# Tuning a minibinder against an acyl carrier protein

The target is an acyl carrier protein from Flavobacteriaceae, one of the small proteins that shuttle growing acyl chains between enzymes. The site is a mostly helical surface with adjoining loops, mixing hydrophobic, polar and charged side chains.

Target sequence: MIAKIANYIKQEIANEPLDNLGEQEDLLGSGIIDSMGMIRLISYLEQEFQVTIPAEDMVVENFMTLAHILEFLSKKKGEQ

Starting 74-residue minibinder: SRSPREIAEFLGEREAFVREAVRRRRAGLPPPSPERIRAVAREIDRALAPFAGNIFIRDAKARLHRALDGLLRQ

Structure prediction before any mutation:
């Protein structure tokens, strides 16, 4: 799961080549993802993992690292 | 209301408009009219008004407006 998300970020969102993307790396604070990139990532997560992410869930706390994204997705799938 | 996919598509189409306008200027071709550019800016405001509180959408919107303003100033 984490590998799919990391590969998507590396291939489709990041402006520069990334060799490694740590599970705890701050995606927004590091500049790896800008706001447009984050909206695209959230769209990908909905499609890839069959979840609904409404606008009120689109907050930094849910998406700041790969670890946070995984925790959020696990919670959303449990609610479905 | 629009899904993240629909918002991303909308924003991507507006970014493509800006990229094409810049490309045309660099190639010496006629740019979009100021009226067309202003119409695009109004479309962005209208379409994204429900999301004014969403930090990601707000920032993306602001970046598009700066790019459109740059086209008008040149």
């Amino acid at each position: 799961m984490i590998a799919k998300i990391a590969n998507y970020i590396k291939q489709e969102i990041a402006n520069e080549p990334l060799d490694n993307l740590g599970e705890q790396e701050d995606l927004l604070g590091s500049g790896i993802i800008d706001s447009m990139g984050m909206i695209r990532l959230i769209s990908y997560l909905e499609q890839e993992f069959q979840v609904t992410i409404p606008a009120e869930d689109m907050v930094v706390e849910n998406f700041m690292t790969l670890a946070h994204i995984l925790e959020f997705l696990s919670k959303k799938k449990g609610e479905q | 209301s629009r899904s993240p996919r629909e918002i991303a598509e909308f924003l991507g189409e507006r970014e493509a408009f800006v990229r094409e306008a810049v490309r045309r200027r660099r190639a010496g071709l006629p740019p979009p009219s100021p009226e067309r550019i202003r119409a695009v800016a109004r479309e962005i405001d209208r379409a994204l008004a429900p999301f004014a509180g969403n930090i990601f959408i707000r920032d993306a919107k602001a970046r598009l407006h700066r790019a459109l303003d740059g086209l008008l100033r040149q």

All structures and outcomes here are computed predictions, plausible but not checked by experiment. Each variant is built on the current lead, initially the starting design. Residues belong to the binder unless marked as the target's.

## 1. L11V and E15T

L11 and E15, on helix 1, both rest against target M36. The predicted verdict on L11V with E15T is strongly detrimental, and the model cannot place the binder with confidence. Both replacements are shorter and β-branched, so they may lose reach and weaken the helix.

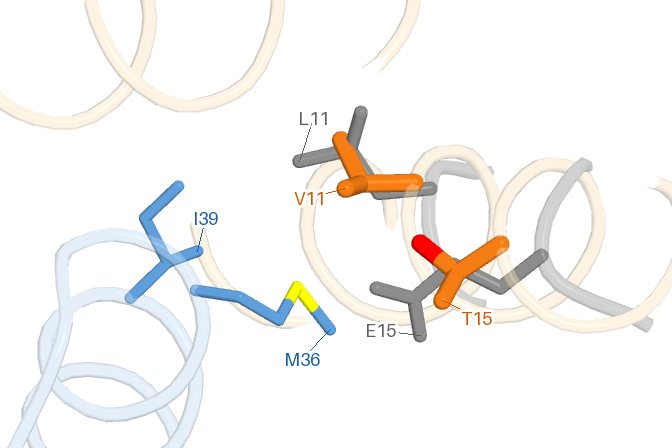
L11V and E15T near target M36 and I39, with old side chains in gray, new ones in orange and target residues in blue. In every panel, a dashed line is a polar contact in that particular model; some don't hold up in repeat predictions, and the text doesn't count them.

## 2. I7M and D59H

I7 on helix 1 contacts target I39, while D59 on helix 3 hydrogen-bonds to target S35. By the model's reckoning, this variant is a weaker binder than the current lead. M7 shifts to target M58, and H59 only grazes target S35. Either the lost hydrogen bond or the redirected packing could be responsible.

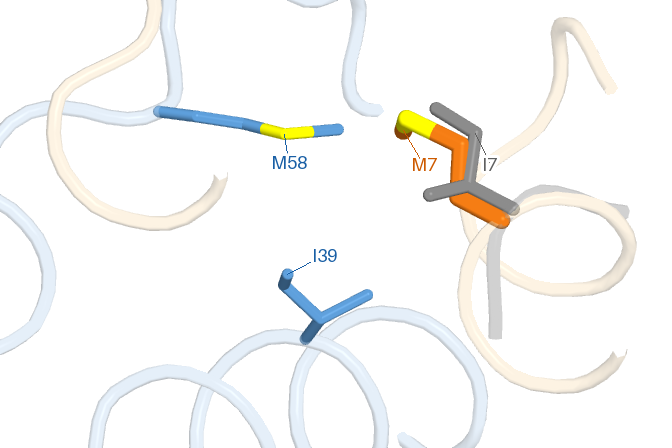
I7M with target I39 and M58.

## 3. I7V and E15V

I7 sits against target I39, and E15 against target M36. When both are modeled as valine, the complex is destabilized. V7 still reaches target I39, but V15 has no lasting partner. The missing contact may matter, as may valine's modest helix propensity.

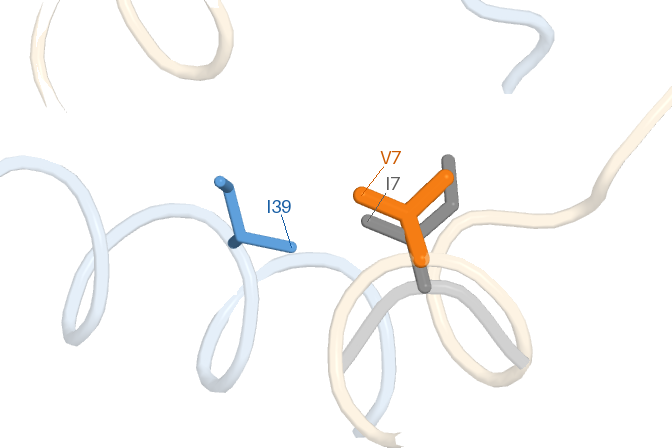
I7V beside target I39.

## 4. A8D and I57V

A8 on helix 1 touches target R40, and I57 on helix 3 touches target I39. Modeled together, A8D and I57V appear to enhance binding, and both enter the current lead. D8 keeps the packing and adds a salt bridge to target R40, while V57 hardly reaches target I39. The charge pair is the likelier source of the gain, though neither mutation is tested alone.

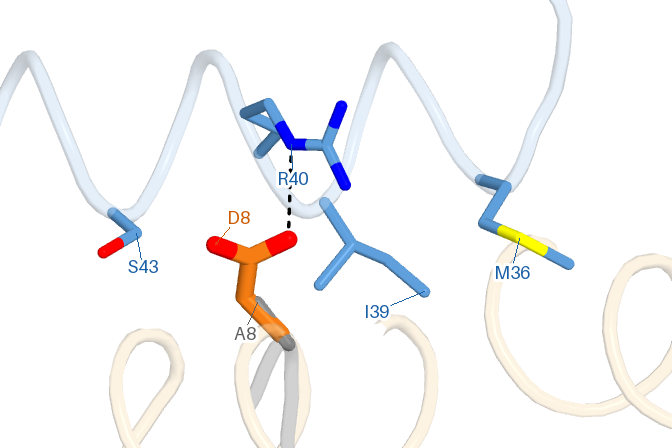
A8D among target M36, I39, R40 and S43.

## 5. N54M and R63Y

Loop residue N54 leans on target M58, and R63 on helix 3 forms a salt bridge with target D34. Looking at this pair of mutations, the predicted binding verdict is unfavorable. M54 contacts target A55 and M58. Y63 gives up the salt bridge and settles on target M36, which A60 and L64 no longer touch. The new packing apparently fails to repay those losses.

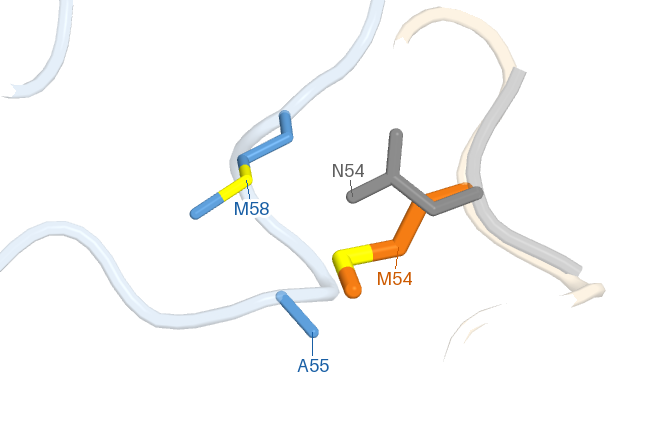
N54M next to target A55 and M58.

## 6. I7L and A60S

I7 contacts target I39, and A60 on helix 3 lies against target M36. The computed verdict on I7L with A60S is beneficial, so both carry forward. L7 only brushes target I39, while S60 stays against target M36 and hydrogen-bonds to its backbone. Serine plausibly helps by adding a polar bond with little extra bulk, although leucine could also favor the helix.

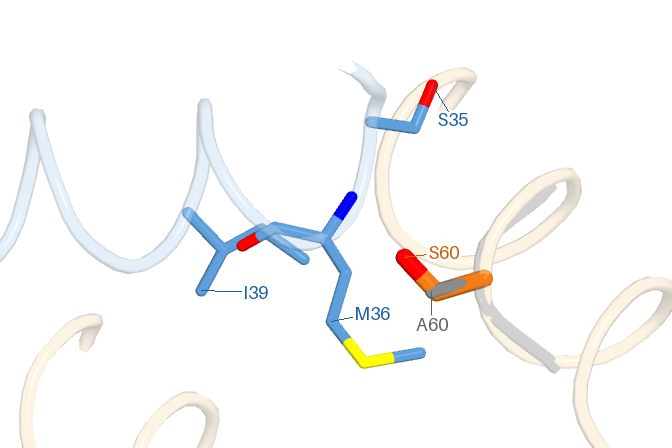
A60S with target S35, M36 and I39.

## 7. D8A and N54D

D8 pairs with target R40, and N54 touches target M58. By the model's reckoning, this variant binds far more weakly than the current lead. Both new residues keep the packing, but the salt bridge disappears and L11 loses target I39. Removing the charge pair probably hurts, and the new charge in the loop may add to the cost.

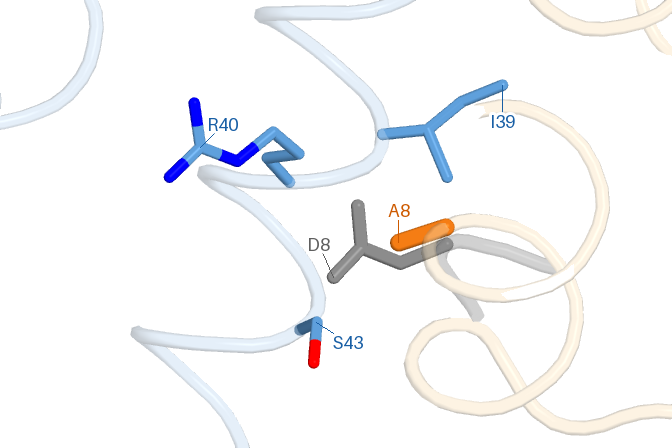
D8A near target I39, R40 and S43.

## 8. R2M and R63Q

R2, in the N-terminal loop, has no stable contact with the target, while R63 makes its salt bridge with target D34. When R2M and R63Q are modeled, the complex is stabilized, and this becomes the current lead.

M2 remains out of contact. Q63 hydrogen-bonds to target D34 and also lies against target M36, while F56 on helix 3 trades target S35 for target F63. Glutamine may suit this spot because it serves both a polar and a nonpolar neighbor, though an indirect effect of M2 remains possible.

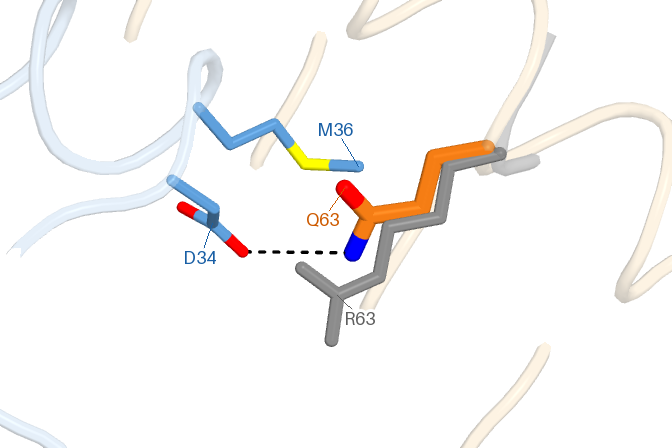
R63Q with target D34 and M36.

## 9. D8E and L64Y

D8 holds the salt bridge to target R40, and L64 on helix 3 contacts target M36. In the model, D8E with L64Y appears to impair binding severely. E8 still touches target R40 but loses the salt bridge, hydrogen-bonding to target S43 instead. Y64 scarcely meets target M36, and L11, F56 and Q63 lose contact with target I39, F63 and M36, respectively. The larger side chains may nudge the whole binder out of position.

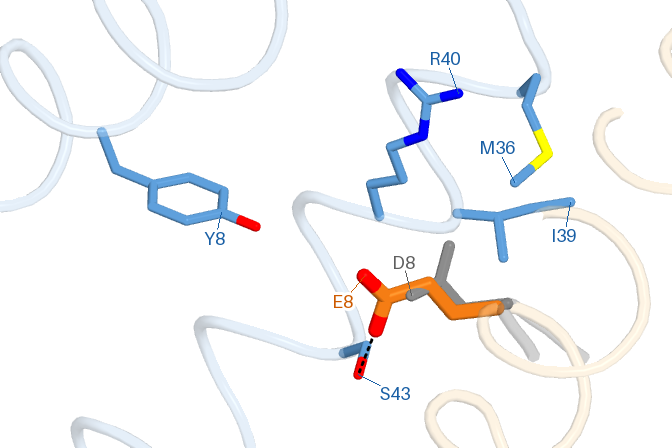
D8E with target residues including M36, I39, R40 and S43.

## 10. P4V and D59Y

P4, early in helix 1, nestles against target I42, S43 and E46, and D59 hydrogen-bonds to target S35. For this variant, the binding prediction is unfavorable. V4 keeps proline's partners and adds target M58, but Y59 only skims target S35. As with D59H, the lost hydrogen bond is a reasonable suspect.

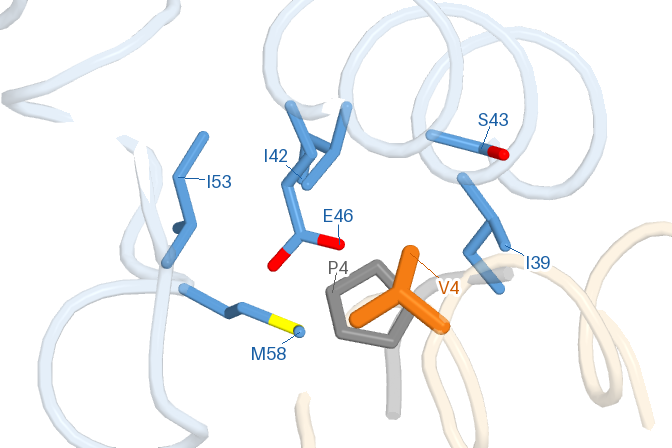
P4V among target I39, I42, S43, E46, I53 and M58.

## 11. F56N and D59G

F56 sits in a hydrophobic pocket formed by target L28, M38, I39, I42, M58, V59, V60 and F63, and D59 bonds to target S35. The predicted verdict on F56N with D59G is heavily detrimental, with no reliable bound arrangement. Asparagine is probably too small and polar for that pocket, while glycine removes a hydrogen-bonding side chain and tends to loosen helices.

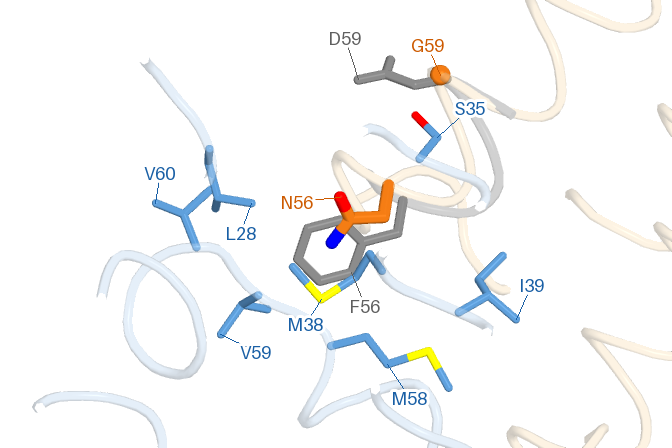
F56N and D59G with target L28, S35, M38, I39, M58, V59 and V60.

## 12. D8E and Q63V

D8 pairs with target R40, while Q63 engages target D34 and M36. The model rates this variant a weaker binder than the current lead. E8 again exchanges the salt bridge for a hydrogen bond to target S43, and V63 makes no consistent contact. L11 also loses target I39, and F56 loses target F63. Glutamate's repeated behavior suggests that length matters at position 8 as well as charge.

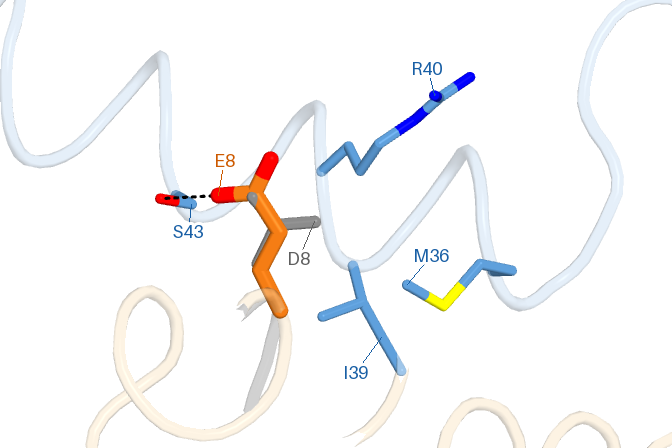
D8E beside target M36, I39, R40 and S43.

## 13. F56I and Q63F

F56 fills the hydrophobic pocket, and Q63 spans target D34 and M36. When F56I and Q63F are modeled, the complex is greatly destabilized. I56 picks up target S35 but misses target L28, I42, M58 and F63. The binder's new F63 just grazes target M36, and the hydrogen bonds to target D34 and S35 vanish.

P4 gains target I53 and N54 bonds to the backbone of target A55, apparently without making up the difference. Hydrophobicity alone seems insufficient at position 56.

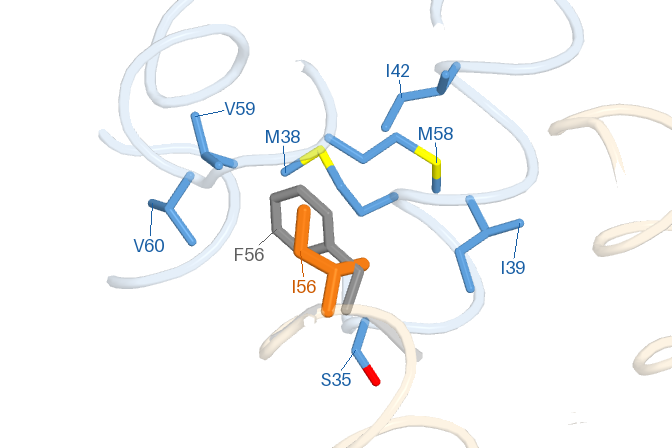
F56I among target S35, M38, I39, I42, M58, V59 and V60.

## 14. D8W and V57M

D8 is paired with target R40, and V57 lightly touches target I39. Modeled together, D8W and V57M appear to weaken binding sharply, and no dependable placement emerges. Tryptophan cannot form the salt bridge and may crowd the interface, but there are no contacts to confirm this.

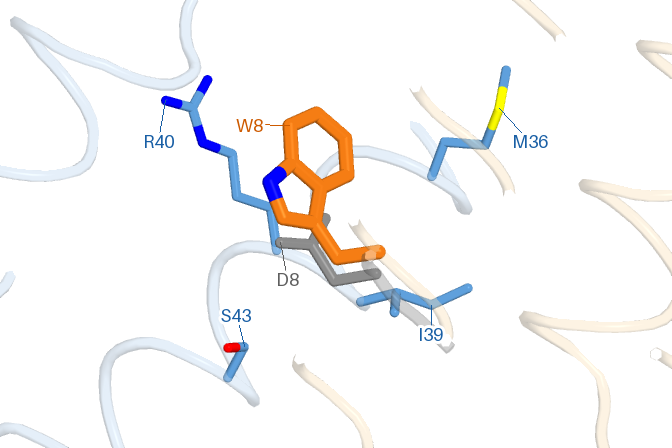
D8W near target M36, I39, R40 and S43.

## 15. P50E and N54D

Both positions are in a loop, where P50 has no regular target partner and N54 rests on target M58. Looking at P50E with N54D, the computed verdict is very unfavorable. The contacts are unchanged, so they do not explain it. The added negative charges may be repelled by acidic target residues, or losing proline may loosen the loop.

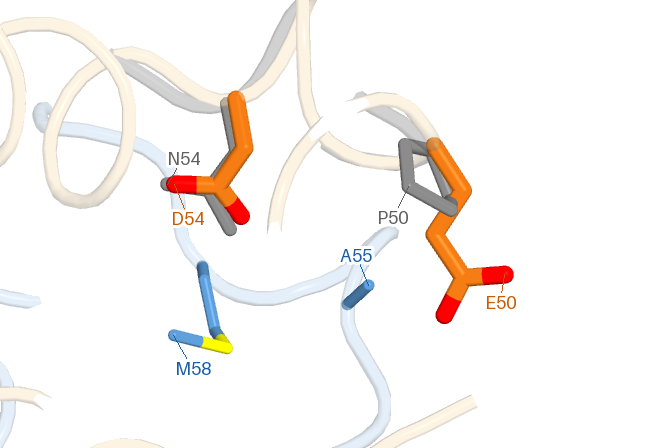
N54D and P50E with target A55 and M58.

## 16. D8A and S60L

D8 pairs with target R40, and S60 bonds to the backbone of target M36. The model's verdict on this variant is strongly detrimental. Both polar links disappear: A8 makes only glancing contacts, and L60 presses against target S35 and M36. Some packing appears elsewhere, but L11 loses target I39 and F56 loses target I42 and F63. Leucine's bulk may be levering F56 partly out of its pocket.

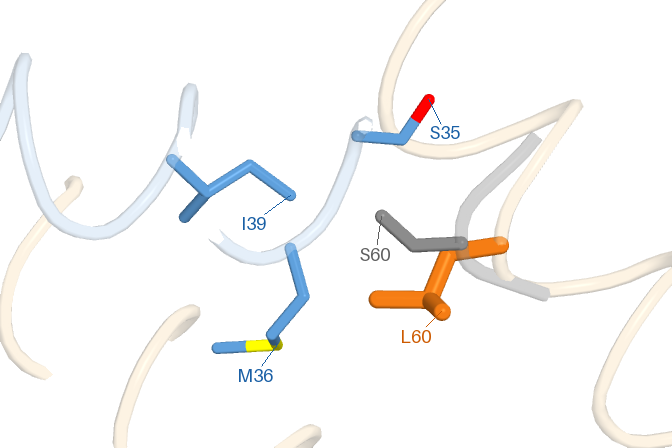
S60L beside target S35, M36 and I39.

## 17. L7E and S60M

L7 brushes target I39, and S60 hydrogen-bonds to the backbone of target M36. By the model's reckoning, this variant is a much weaker binder than the current lead, and its position on the target is uncertain. Glutamate would put a charge beside a hydrophobic residue, and methionine would replace the serine hydroxyl with bulk. Either could account for the result.

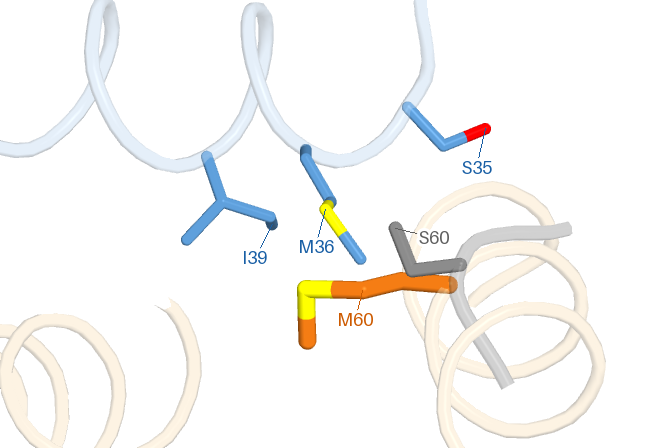
S60M near target S35, M36 and I39.

## What this target wants from a binder

The best design is variant 8, which carries R2M, I7L, A8D, I57V, A60S and R63Q. It is predicted to bind far better than the starting design, with a confidently modeled interface.

Final sequence: SMSPRELDEFLGEREAFVREAVRRRRAGLPPPSPERIRAVAREIDRALAPFAGNIFVRDSKAQLHRALDGLLRQ

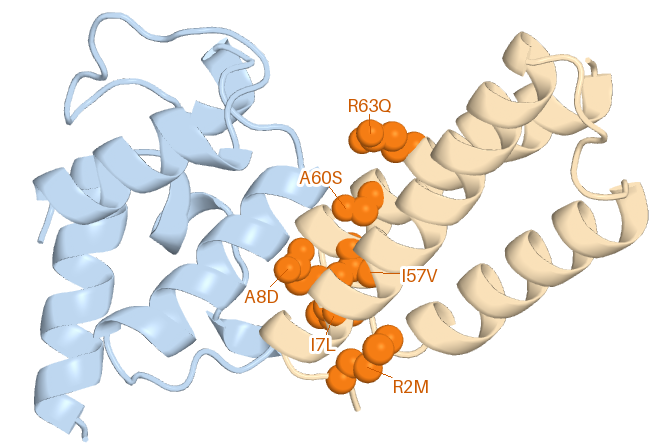
The final complex, with the target in pale blue, the binder in pale orange and side chains that differ from the start as orange spheres.

Because the mutations come in pairs, preferences at single positions are inferences. The predictions favor an aromatic anchor, F56, in the target's hydrophobic pocket. Nonpolar side chains support it, with P4 against target I42, S43 and E46, L11 against target M36 and I39, and L64 against target M36.

Around that core, they favor polar side chains of matching length: D8 for target R40, D59 for target S35, a small S60 for the backbone of target M36, and Q63 for target D34. A neutral N54 sits against target M58.

They disfavor a smaller residue at 56, anything that breaks the salt bridge at 8, bulk at 59, 60 or 64, and aromatic or nonpolar replacements at 63. Short β-branched residues at 11 and 15 and added negative charge at 7, 50 or 54 also appear only in poorer variants. In these models, extra packing is generally a poor trade for a well-placed polar bond.